# Reading a minibinder interface with ribosomal protein uL11, mutant by mutant

The starting design is a helical minibinder of 90 residues, modelled against mammalian uL11, a protein of the large ribosomal subunit. Nothing here is measured: every structure and every effect on binding is a computed prediction.

Target sequence: MPPKFDPNEIKVVYLRCTGGEVGATSALAPKIGLLGLSPKKVGDDIAKATGDWKGLRITVKLTIQNRQAQIEVVPSASALIIKALKEPPRDRKKQKNIKHSGNITFDEIVNIARQMRHRSLARELSGTIKEILGTAQSVGCNVDGRHPHDIIDDINSGALECPAS

Starting design: GPPISLDAGVYMIYRYLENGDREKAEEVLERLENQSDLVAYMLAEELEPYINNLPEEDRQFVKDRIIALYEKYGDEDPEDVKERIEILRQ

In silico complex, binder last:
């Protein structure tokens, strides 16, 4: 009788964490303890894998198979922009309002858009660029010293040409 | 239909609000909320720090939606959520 279930079944779990921090074991145990993983070991591995994202709230994708977890950081567009601003790490629990006053270049926006391309719903890179500019507007930073919406308007009007790829 | 990514959804919410189209922003909020409890909680966390960067007329609308998301989906860290909601209600 052939098995109806794959003994190597892959399970995917998404977690929110603060980059570079070892999460409390009590917070991890409900999410992963029933999958046969050590919450302490997984927490240590997440802290190691997220070191480049210190202080940022990020999503971690765990791909679990055969009681082993592969860890992938899934950064949001806002996280990528904040990292590009090179601002000090923030403590979400101590900050009431965050206003970024920094500036990044249009080239950096394009580089972020390329990183995000596979997660974008846009048909062309220019659409992804506009998505990233929208995120820049929401976080409050300028792009090439301009308000991100003005750059979006230039792209829509054809005054600014985006790279194809 | 197919799920939308959180980043794309947050961008769409901001774009619709900037264009005065609150109804479409609400549709995106609902669509993200309905994808999963985790996405709904992440949505609140992604919107909250930047409320004051929205047009002033949209801030209370977004605050109310964030509070609703935290109240419904923030059960794994209830003390943090209570503190965040208190701040939002100022």
């Amino acid at each position: 009788m052939p098995p109806k279930f794959d003994p190597n079944e892959i399970k995917v779990v998404y977690l929110r964490c603060t980059g570079g921090e070892v999460g409390a074991t009590s917070a991890l145990a409900p999410k992963i303890g029933l999958l046969g993983l050590s919450p302490k070991k997984v927490g240590d591995d997440i802290a190691k894998a997220t070191g480049d994202w210190k202080g940022l709230r990020i999503t971690v994708k765990l791909t679990i198979q055969n009681r082993q977890a592969q860890i992938e950081v899934v950064p949001s567009a806002s996280a990528l922009i904040i990292k590009a601003l090179k601002e000090p790490p923030r403590d979400r629990k101590k900050q009431k309002n965050i206003k970024h006053s920094g500036n990044i270049t249009f080239d950096e926006i394009v580089n972020i858009a390329r990183q995000m391309r596979h997660r974008s719903l846009a048909r062309e890179l220019s659409g992804t660029i506009k998505e990233i500019l929208g995120t820049a507007q929401s976080v409050g930073c300028n792009v090439d010293g301009r308000h991100p919406h003005d750059i979006i308007d230039d792209i829509n009007s054809g005054a600014l040409e985006c790279p194809a790829s | 239909g197919p799920p939308i990514s959180l980043d794309a959804g947050v961008y769409m919410i901001y774009r619709y609000l900037e264009n005065g189209d609150r109804e479409k922003a609400e549709e995106v909020l609902e669509r993200l909320e309905n994808q999963s409890d985790l996405v709904a909680y992440m949505l609140a966390e992604e919107l909250e720090p930047y409320i004051n960067n929205l047009p002033e007329e949209d801030r209370q609308f977004v605050k109310d939606r964030i509070i609703a998301l935290y109240e419904k989906y923030g059960d794994e860290d209830p003390e943090d959520v209570k503190e965040r909601i208190e701040i939002l209600r100022q």

Helix 3 of the binder spans much of the site. At one end, its Leu38, Met42, Glu45 and Glu46 meet target strands that present Tyr14, Arg16 and Arg57. At the other, binder Tyr50 and Asn53 reach the end of a target helix at Ser138 and Val139.

From helix 1, binder Asp7 hydrogen-bonds to the backbone of target Ala77, while binder Tyr11 and Tyr14 lie along the target helix carrying Gly134 and Ser138. Further along the chain, binder Glu76 and Asp80 form salt bridges with target Lys31 and Arg92, respectively.

Each mutant is built on and compared with the template, the best design so far.

## 1. E45D

Here E45D lowers predicted binding. In the template, Glu45 on helix 3 forms salt bridges with target Arg16 and Arg57 and rests against the latter. Aspartate keeps the charge but is one methylene shorter, so it may struggle to reach both arginines. The mutant cannot be placed reliably on the target, which leaves its contacts unknown, and Glu45 stays.

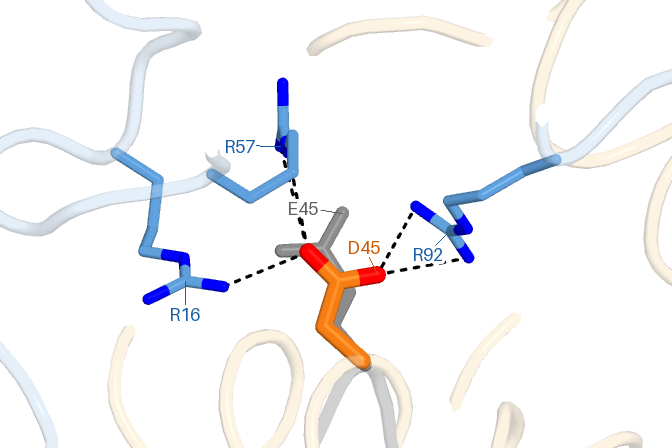
E45D beside target Arg16, Arg57 and Arg92, with the old side chain in gray, the new one in orange and target residues in blue. Throughout, dashed lines are the polar contacts of just the one model drawn; the description keeps to bonds found in a majority of the models.

## 2. M42D

When it comes to M42D, modelled binding gets worse. Binder Met42, on helix 3, lies against target Arg16. An acid beside an arginine looks attractive, yet no dependable binding arrangement emerges. Aspartate may be too short either to replace methionine's packing or to position its charge well. The template is unchanged.

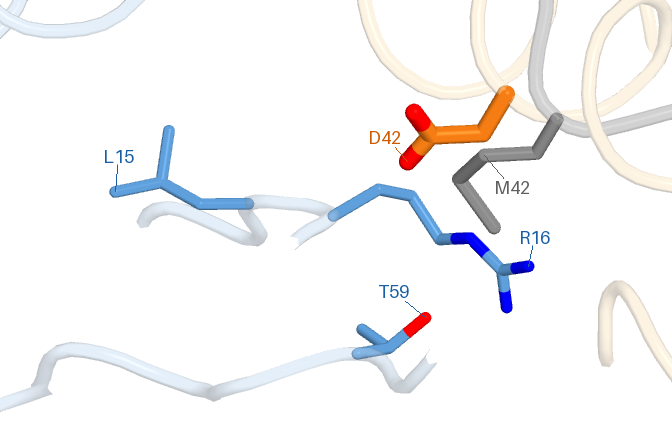
M42D with target Leu15, Arg16 and Thr59.

## 3. E45H

After E45H, the predicted affinity for the target is lower. Histidine is mostly neutral, so it is a poor stand-in for a carboxylate paired with target Arg16 and Arg57, and the mutant's placement is uncertain. Together with E45D, this suggests that binder position 45 needs both charge and reach. Glutamate is retained.

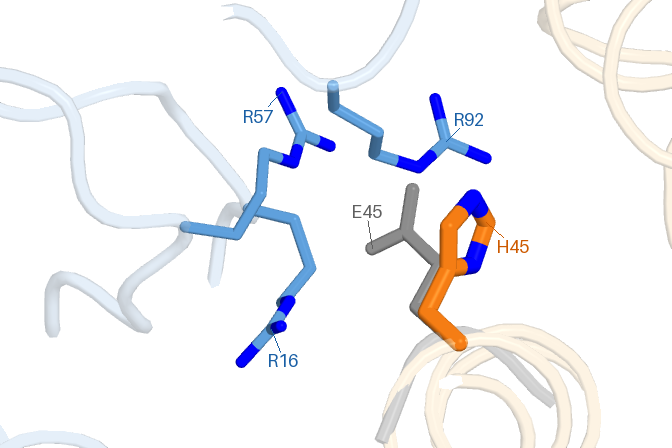
E45H overlaid on the template's pose, near target Arg16, Arg57 and Arg92.

## 4. L38Y

Taken alone, the L38Y mutant is expected to bind less tightly than the template. Binder Leu38, on helix 3, nestles against target Tyr14 and Arg16. A longer, rigid ring with a polar tip may not fit that spot, although there is no trustworthy model of the mutant complex to confirm crowding. Leu38 stays.

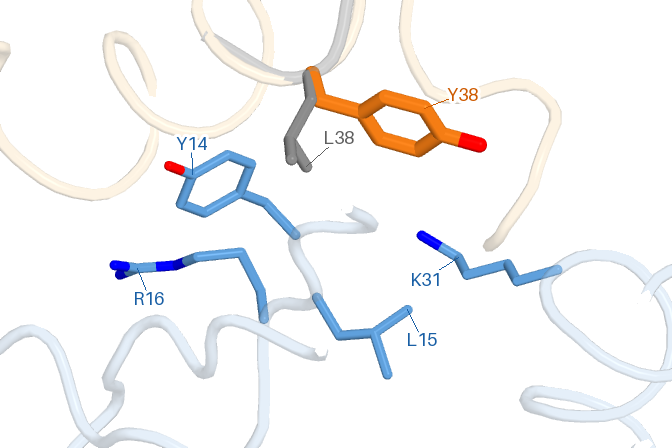
L38Y overlaid on the template's pose, with target Tyr14, Leu15, Arg16 and Lys31.

## 5. D80Y

D80Y versus the template: the predicted binding advantage goes to the mutant. Binder Asp80, on helix 5, forms a salt bridge with target Arg92, whereas Tyr80 leans on target Arg57. Aromatic rings pack well against arginine, and exposed salt bridges often contribute little because water competes for both partners. That may explain why the exchange pays. D80Y enters the template.

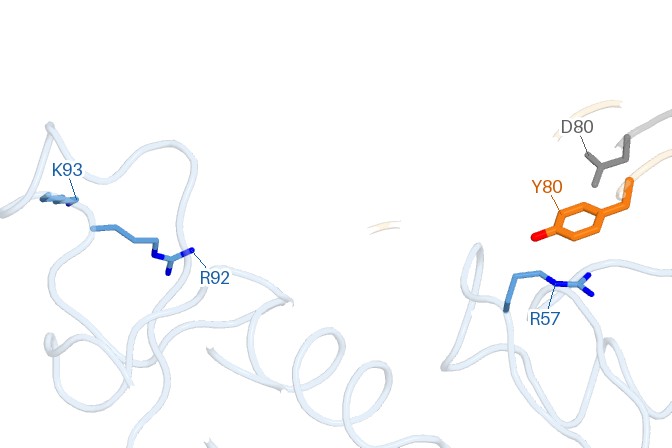
D80Y with target Arg57, Arg92 and Lys93.

## 6. E76R

Under E76R, computed binding is far worse. Glu76, in a binder loop, touches target Lys31 and forms a salt bridge with it. Arginine would put a positive charge beside that lysine, probably turning attraction into repulsion. The mutant finds no convincing position on the target and is set aside.

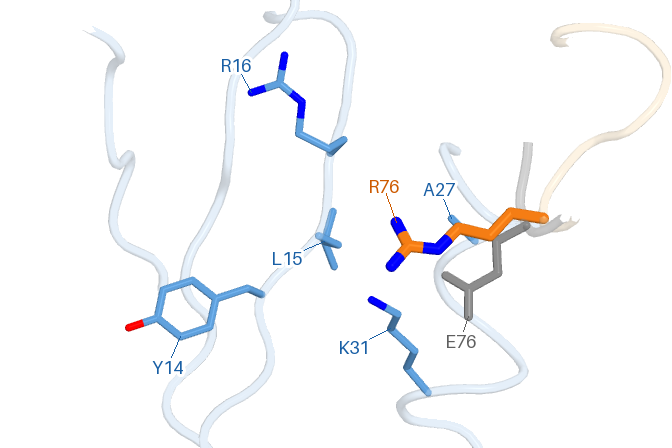
E76R overlaid on the template's pose, with target residues including Ala27 and Lys31.

## 7. Y50I

Here Y50I raises predicted binding. On binder helix 3, old and new side chains both contact target Ser138 and Val139. The gains appear elsewhere: binder Tyr11 hydrogen-bonds to target Gln137, binder Tyr14 rests on that glutamine, and binder Pro49 meets target Val139. A compact hydrophobic side chain may let the neighboring surfaces settle closer together. Y50I is carried forward.

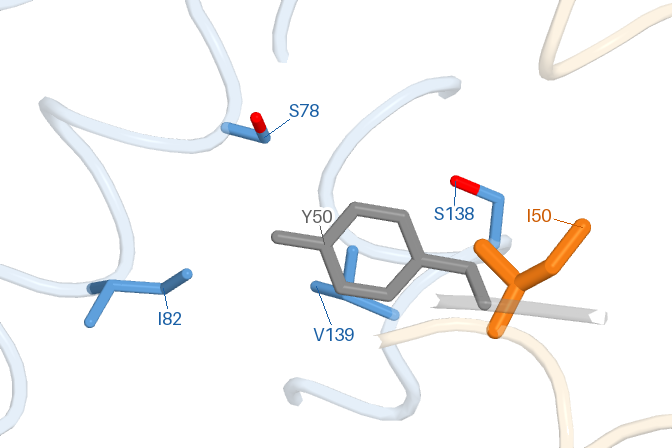
Y50I among target Ser78, Ile82, Ser138 and Val139.

## 8. M42E

With M42E, modelled binding to the target gets better. Binder Glu42 keeps methionine's packing against target Arg16, adds a salt bridge to it, and hydrogen-bonds to target Thr59. Compare M42D, tried on an earlier template: the charge is the same, so glutamate's extra methylene plausibly supplies the reach these contacts need. M42E joins the template.

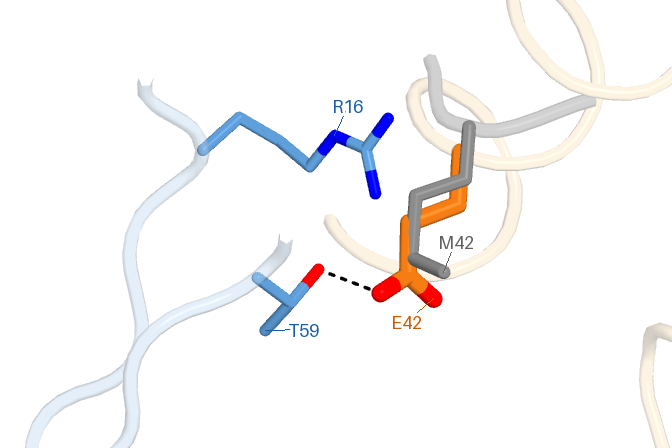
M42E with target Arg16 and Thr59.

## 9. D77H

After D77H, the expected affinity is much lower. In the current template, binder loop residue Asp77 forms a salt bridge with target Arg57. Histidine removes the negative charge and adds bulk, which probably breaks that pairing, though the mutant complex is too uncertain to inspect. Asp77 is kept.

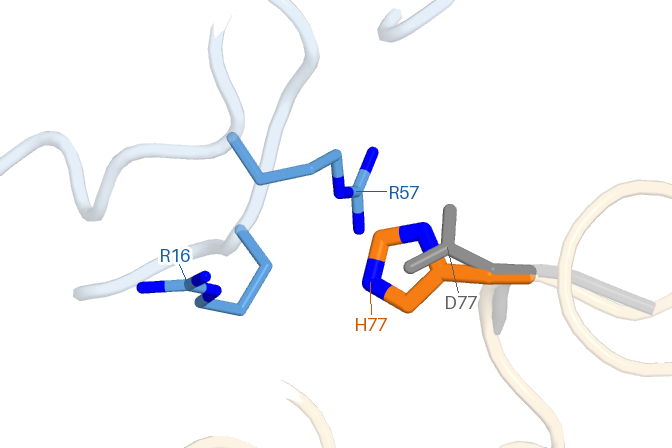
D77H overlaid on the template's pose, beside target Arg16 and Arg57.

## 10. E42Y

On its own, E42Y is predicted to make binding far weaker than the template's. Binder Tyr42 lies against target Arg16 and Thr59 and hydrogen-bonds to the arginine's backbone, but gives up glutamate's salt bridge and its hydrogen bond to the threonine. Binder Tyr41 also loses contact with target Arg16, and binder Asn53 its bond to the backbone of target Val139.

Binder Glu45 and Glu46 gain contacts with target Arg16, apparently without compensating. The position seems to suit a flexible acid better than a bulky ring, and Glu42 stays.

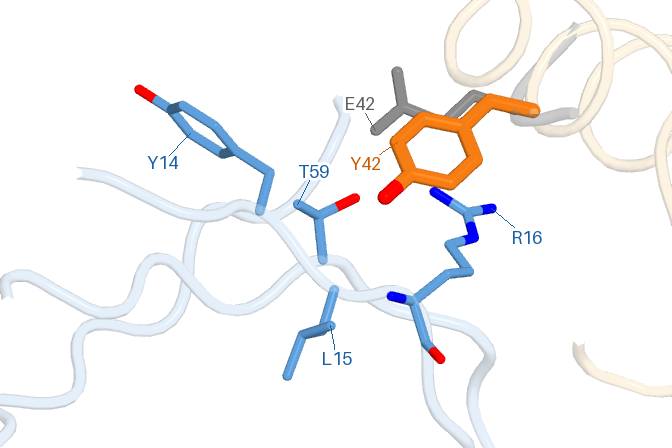
E42Y with target Tyr14, Leu15, Arg16 and Thr59.

## 11. N53Y

N53Y versus the template: a large advantage to the template in predicted binding. Binder Asn53, on helix 3, hydrogen-bonds to the backbone of target Ser138 and Val139. Tyr53 instead rests on target Gly140, and binder Tyr11 loses its bond to target Gln137. A helix end exposes backbone groups that a small polar side chain can satisfy, and tyrosine is probably too long for that job. The substitution is dropped.

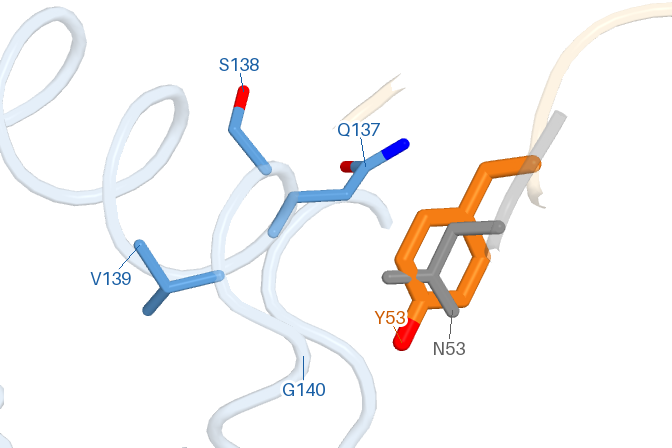
N53Y beside target Gln137, Ser138, Val139 and Gly140.

## 12. E76D

Under E76D, computed binding is essentially unaffected. Binder Asp76 preserves the salt bridge with target Lys31 and also touches target Ala27. Read alongside E76R, this suggests that charge matters more than length here, perhaps because a loop can adjust to a shorter side chain. With no clear gain, the template keeps Glu76.

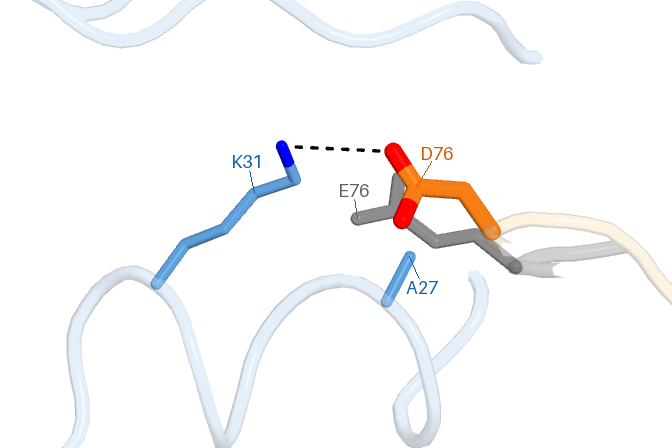
E76D with target Ala27 and Lys31.

## 13. P49I/N53T

Here P49I/N53T raises predicted binding. Both substitutions lie on binder helix 3. Where Pro49 touches target Val139, Ile49 contacts target Ile82. Thr53 keeps the hydrogen bond to the backbone of target Ser138 and packs against that residue, but loses asparagine's bond to target Val139. Binder Tyr14 replaces Tyr11 as hydrogen-bond partner of target Gln137, while binder Leu38 and Ile50 pick up packing with target Arg16 and Val139, respectively.

Replacing proline may steady the helix while adding hydrophobic contact, and threonine remains small and polar. Neither substitution is tested alone, so the credit belongs to the pair, and both are carried forward.

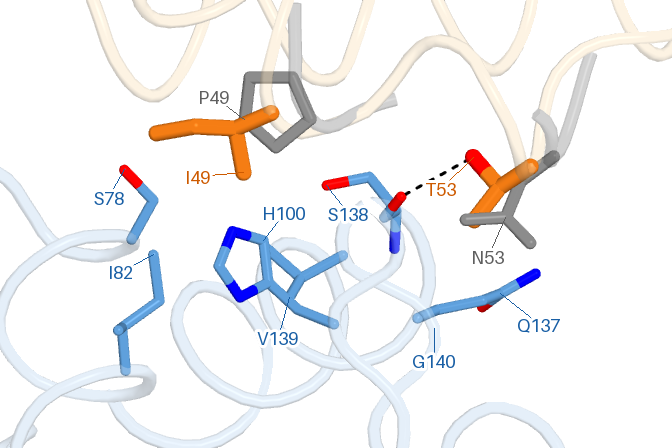
P49I/N53T with target residues including Ile82, Gln137, Ser138 and Val139.

## 14. E48R

When it comes to E48R, modelled binding gets much worse. Neither glutamate nor arginine at this helix 3 position keeps a consistent contact with the target, so direct contacts do not explain the result. The binder shifts, however, and its Tyr14 and Glu76 lose their hydrogen bond to target Gln137 and salt bridge to target Lys31, respectively. Charge reversal near an arginine-rich surface could act at a distance. Glu48 stays.

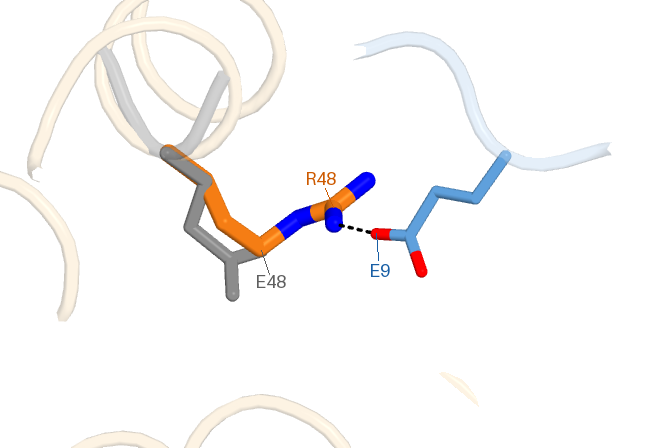
E48R with target Glu9, the template binder being overlaid on the mutant's pose.

## 15. D7I/R84D

After D7I/R84D, the predicted affinity is far lower. On binder helix 1, Ile7 loses aspartate's hydrogen bond to the backbone of target Ala77, though it touches target Ala77, Met116, Glu131 and Ile132. On helix 5, Arg84 has no stable partner in this template, whereas Asp84 forms salt bridges with target Arg16, Arg57 and Arg92.

The binder also moves. Its Ser5 and Tyr11 gain contacts, but its Leu38 and Glu42 no longer pack against target Arg16, and its Tyr14 loses the bond to target Gln137. The new contacts may come at the expense of better ones. Neither substitution can be blamed separately, and neither is kept.

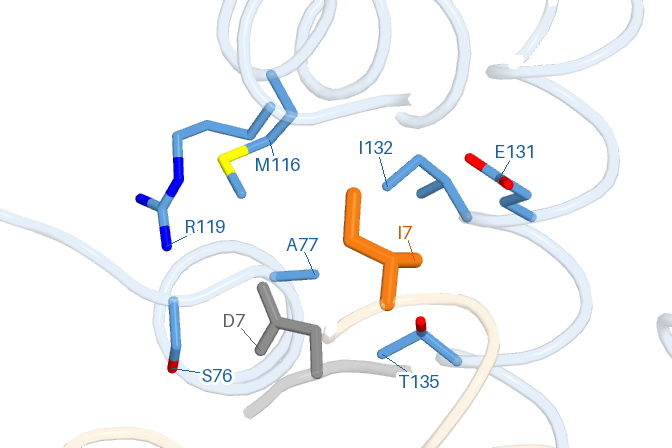
D7I among target residues including Ala77, Met116, Glu131 and Ile132.

## 16. D77Q/R84E

Taken as a pair, D77Q/R84E is expected to bind much less tightly than the template. Binder Gln77 loses aspartate's salt bridge with target Arg57 and only grazes target Ala27. Binder Glu84, unlike the arginine it replaces, pairs with target Arg57 and Arg92. Binder Glu45, Glu48 and Ile49 gain contacts, but binder Tyr41 and Tyr14 lose hydrogen bonds to target Arg57 and Gln137, and binder Leu38 leaves target Arg16.

The result fits the suggestion from D77H that position 77 needs its acid, although R84E could also contribute. The template stands.

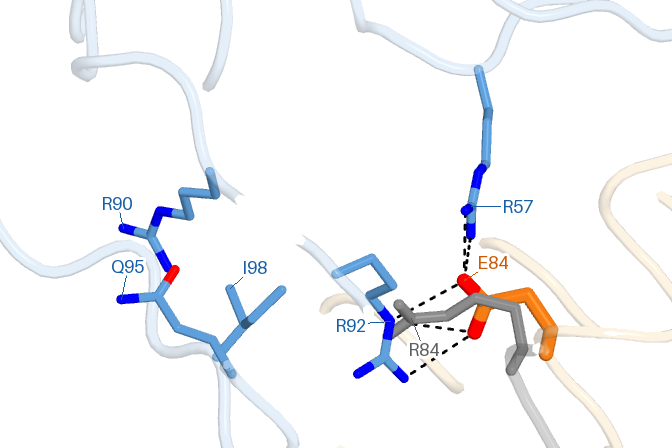
R84E with target residues including Arg57, Arg90 and Arg92.

## 17. I50H/R84Q

I50H/R84Q versus the template: computed binding strongly favors the template. Binder His50 touches and hydrogen-bonds to target Ser138 but lacks isoleucine's contact with target Val139. Binder Gln84 and Glu48 gain polar contacts with target Arg92, while binder Tyr14 loses both its packing and its hydrogen bond with target Gln137. A polar ring may fit poorly at position 50, but its effect cannot be separated from that of R84Q. Both are discarded.

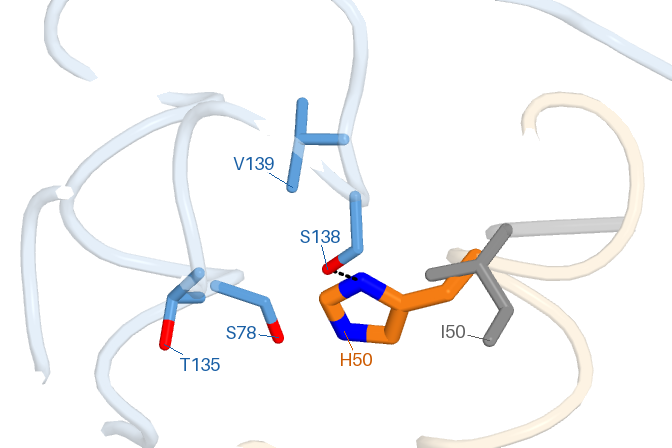
I50H with target Ser78, Thr135, Ser138 and Val139.

## The final design

The best design of the series is mutant 13, which carries M42E/P49I/Y50I/N53T/D80Y. It is predicted to bind far better than the starting design, and its interface is modelled with confidence.

Final sequence: GPPISLDAGVYMIYRYLENGDREKAEEVLERLENQSDLVAYELAEELEIIINTLPEEDRQFVKDRIIALYEKYGDEDPEYVKERIEILRQ

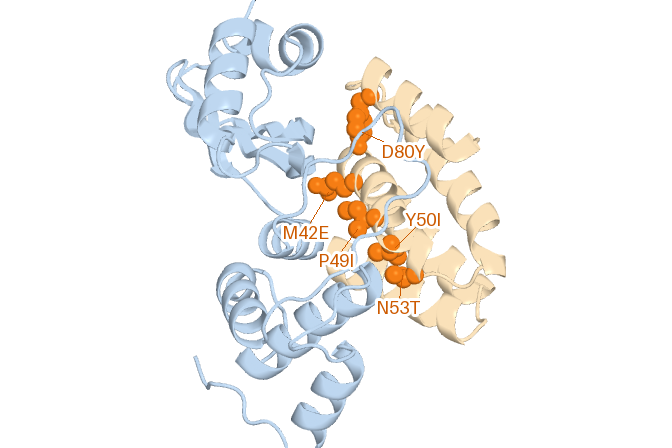
The whole final complex, with the target in pale blue, the binder in pale orange and side chains that differ from the start as orange spheres.

## What this target wants from a binder

The predictions favor well-placed acids facing the target's basic residues. Around target Arg16 and Arg57, binder positions 42 and 45 do best with glutamate, probably for its reach. In the final model, Glu45 bridges both arginines, while Glu42 packs against target Arg16 and hydrogen-bonds to target Thr59. In the binder loop, Asp77 pairs with target Arg57, and either acid at position 76 serves target Lys31.

Packing surrounds these charges. The models favor binder Leu38 against target Tyr14 and Arg16, and binder Tyr80 against target Arg57. Toward target Ile82, Ser138 and Val139, they favor a compact hydrophobic residue at binder position 50, together with the pairing of isoleucine at 49 and small, polar threonine at 53.

The predictions argue against shortening the side chains at binder positions 42 and 45, placing tyrosine at 38, 42 or 53, removing the acid at 45 or 77, and introducing arginine at 48 or 76. They also give little reason to prize extra salt bridges when established contacts are lost alongside them, such as the hydrogen bond from binder Tyr14 to target Gln137.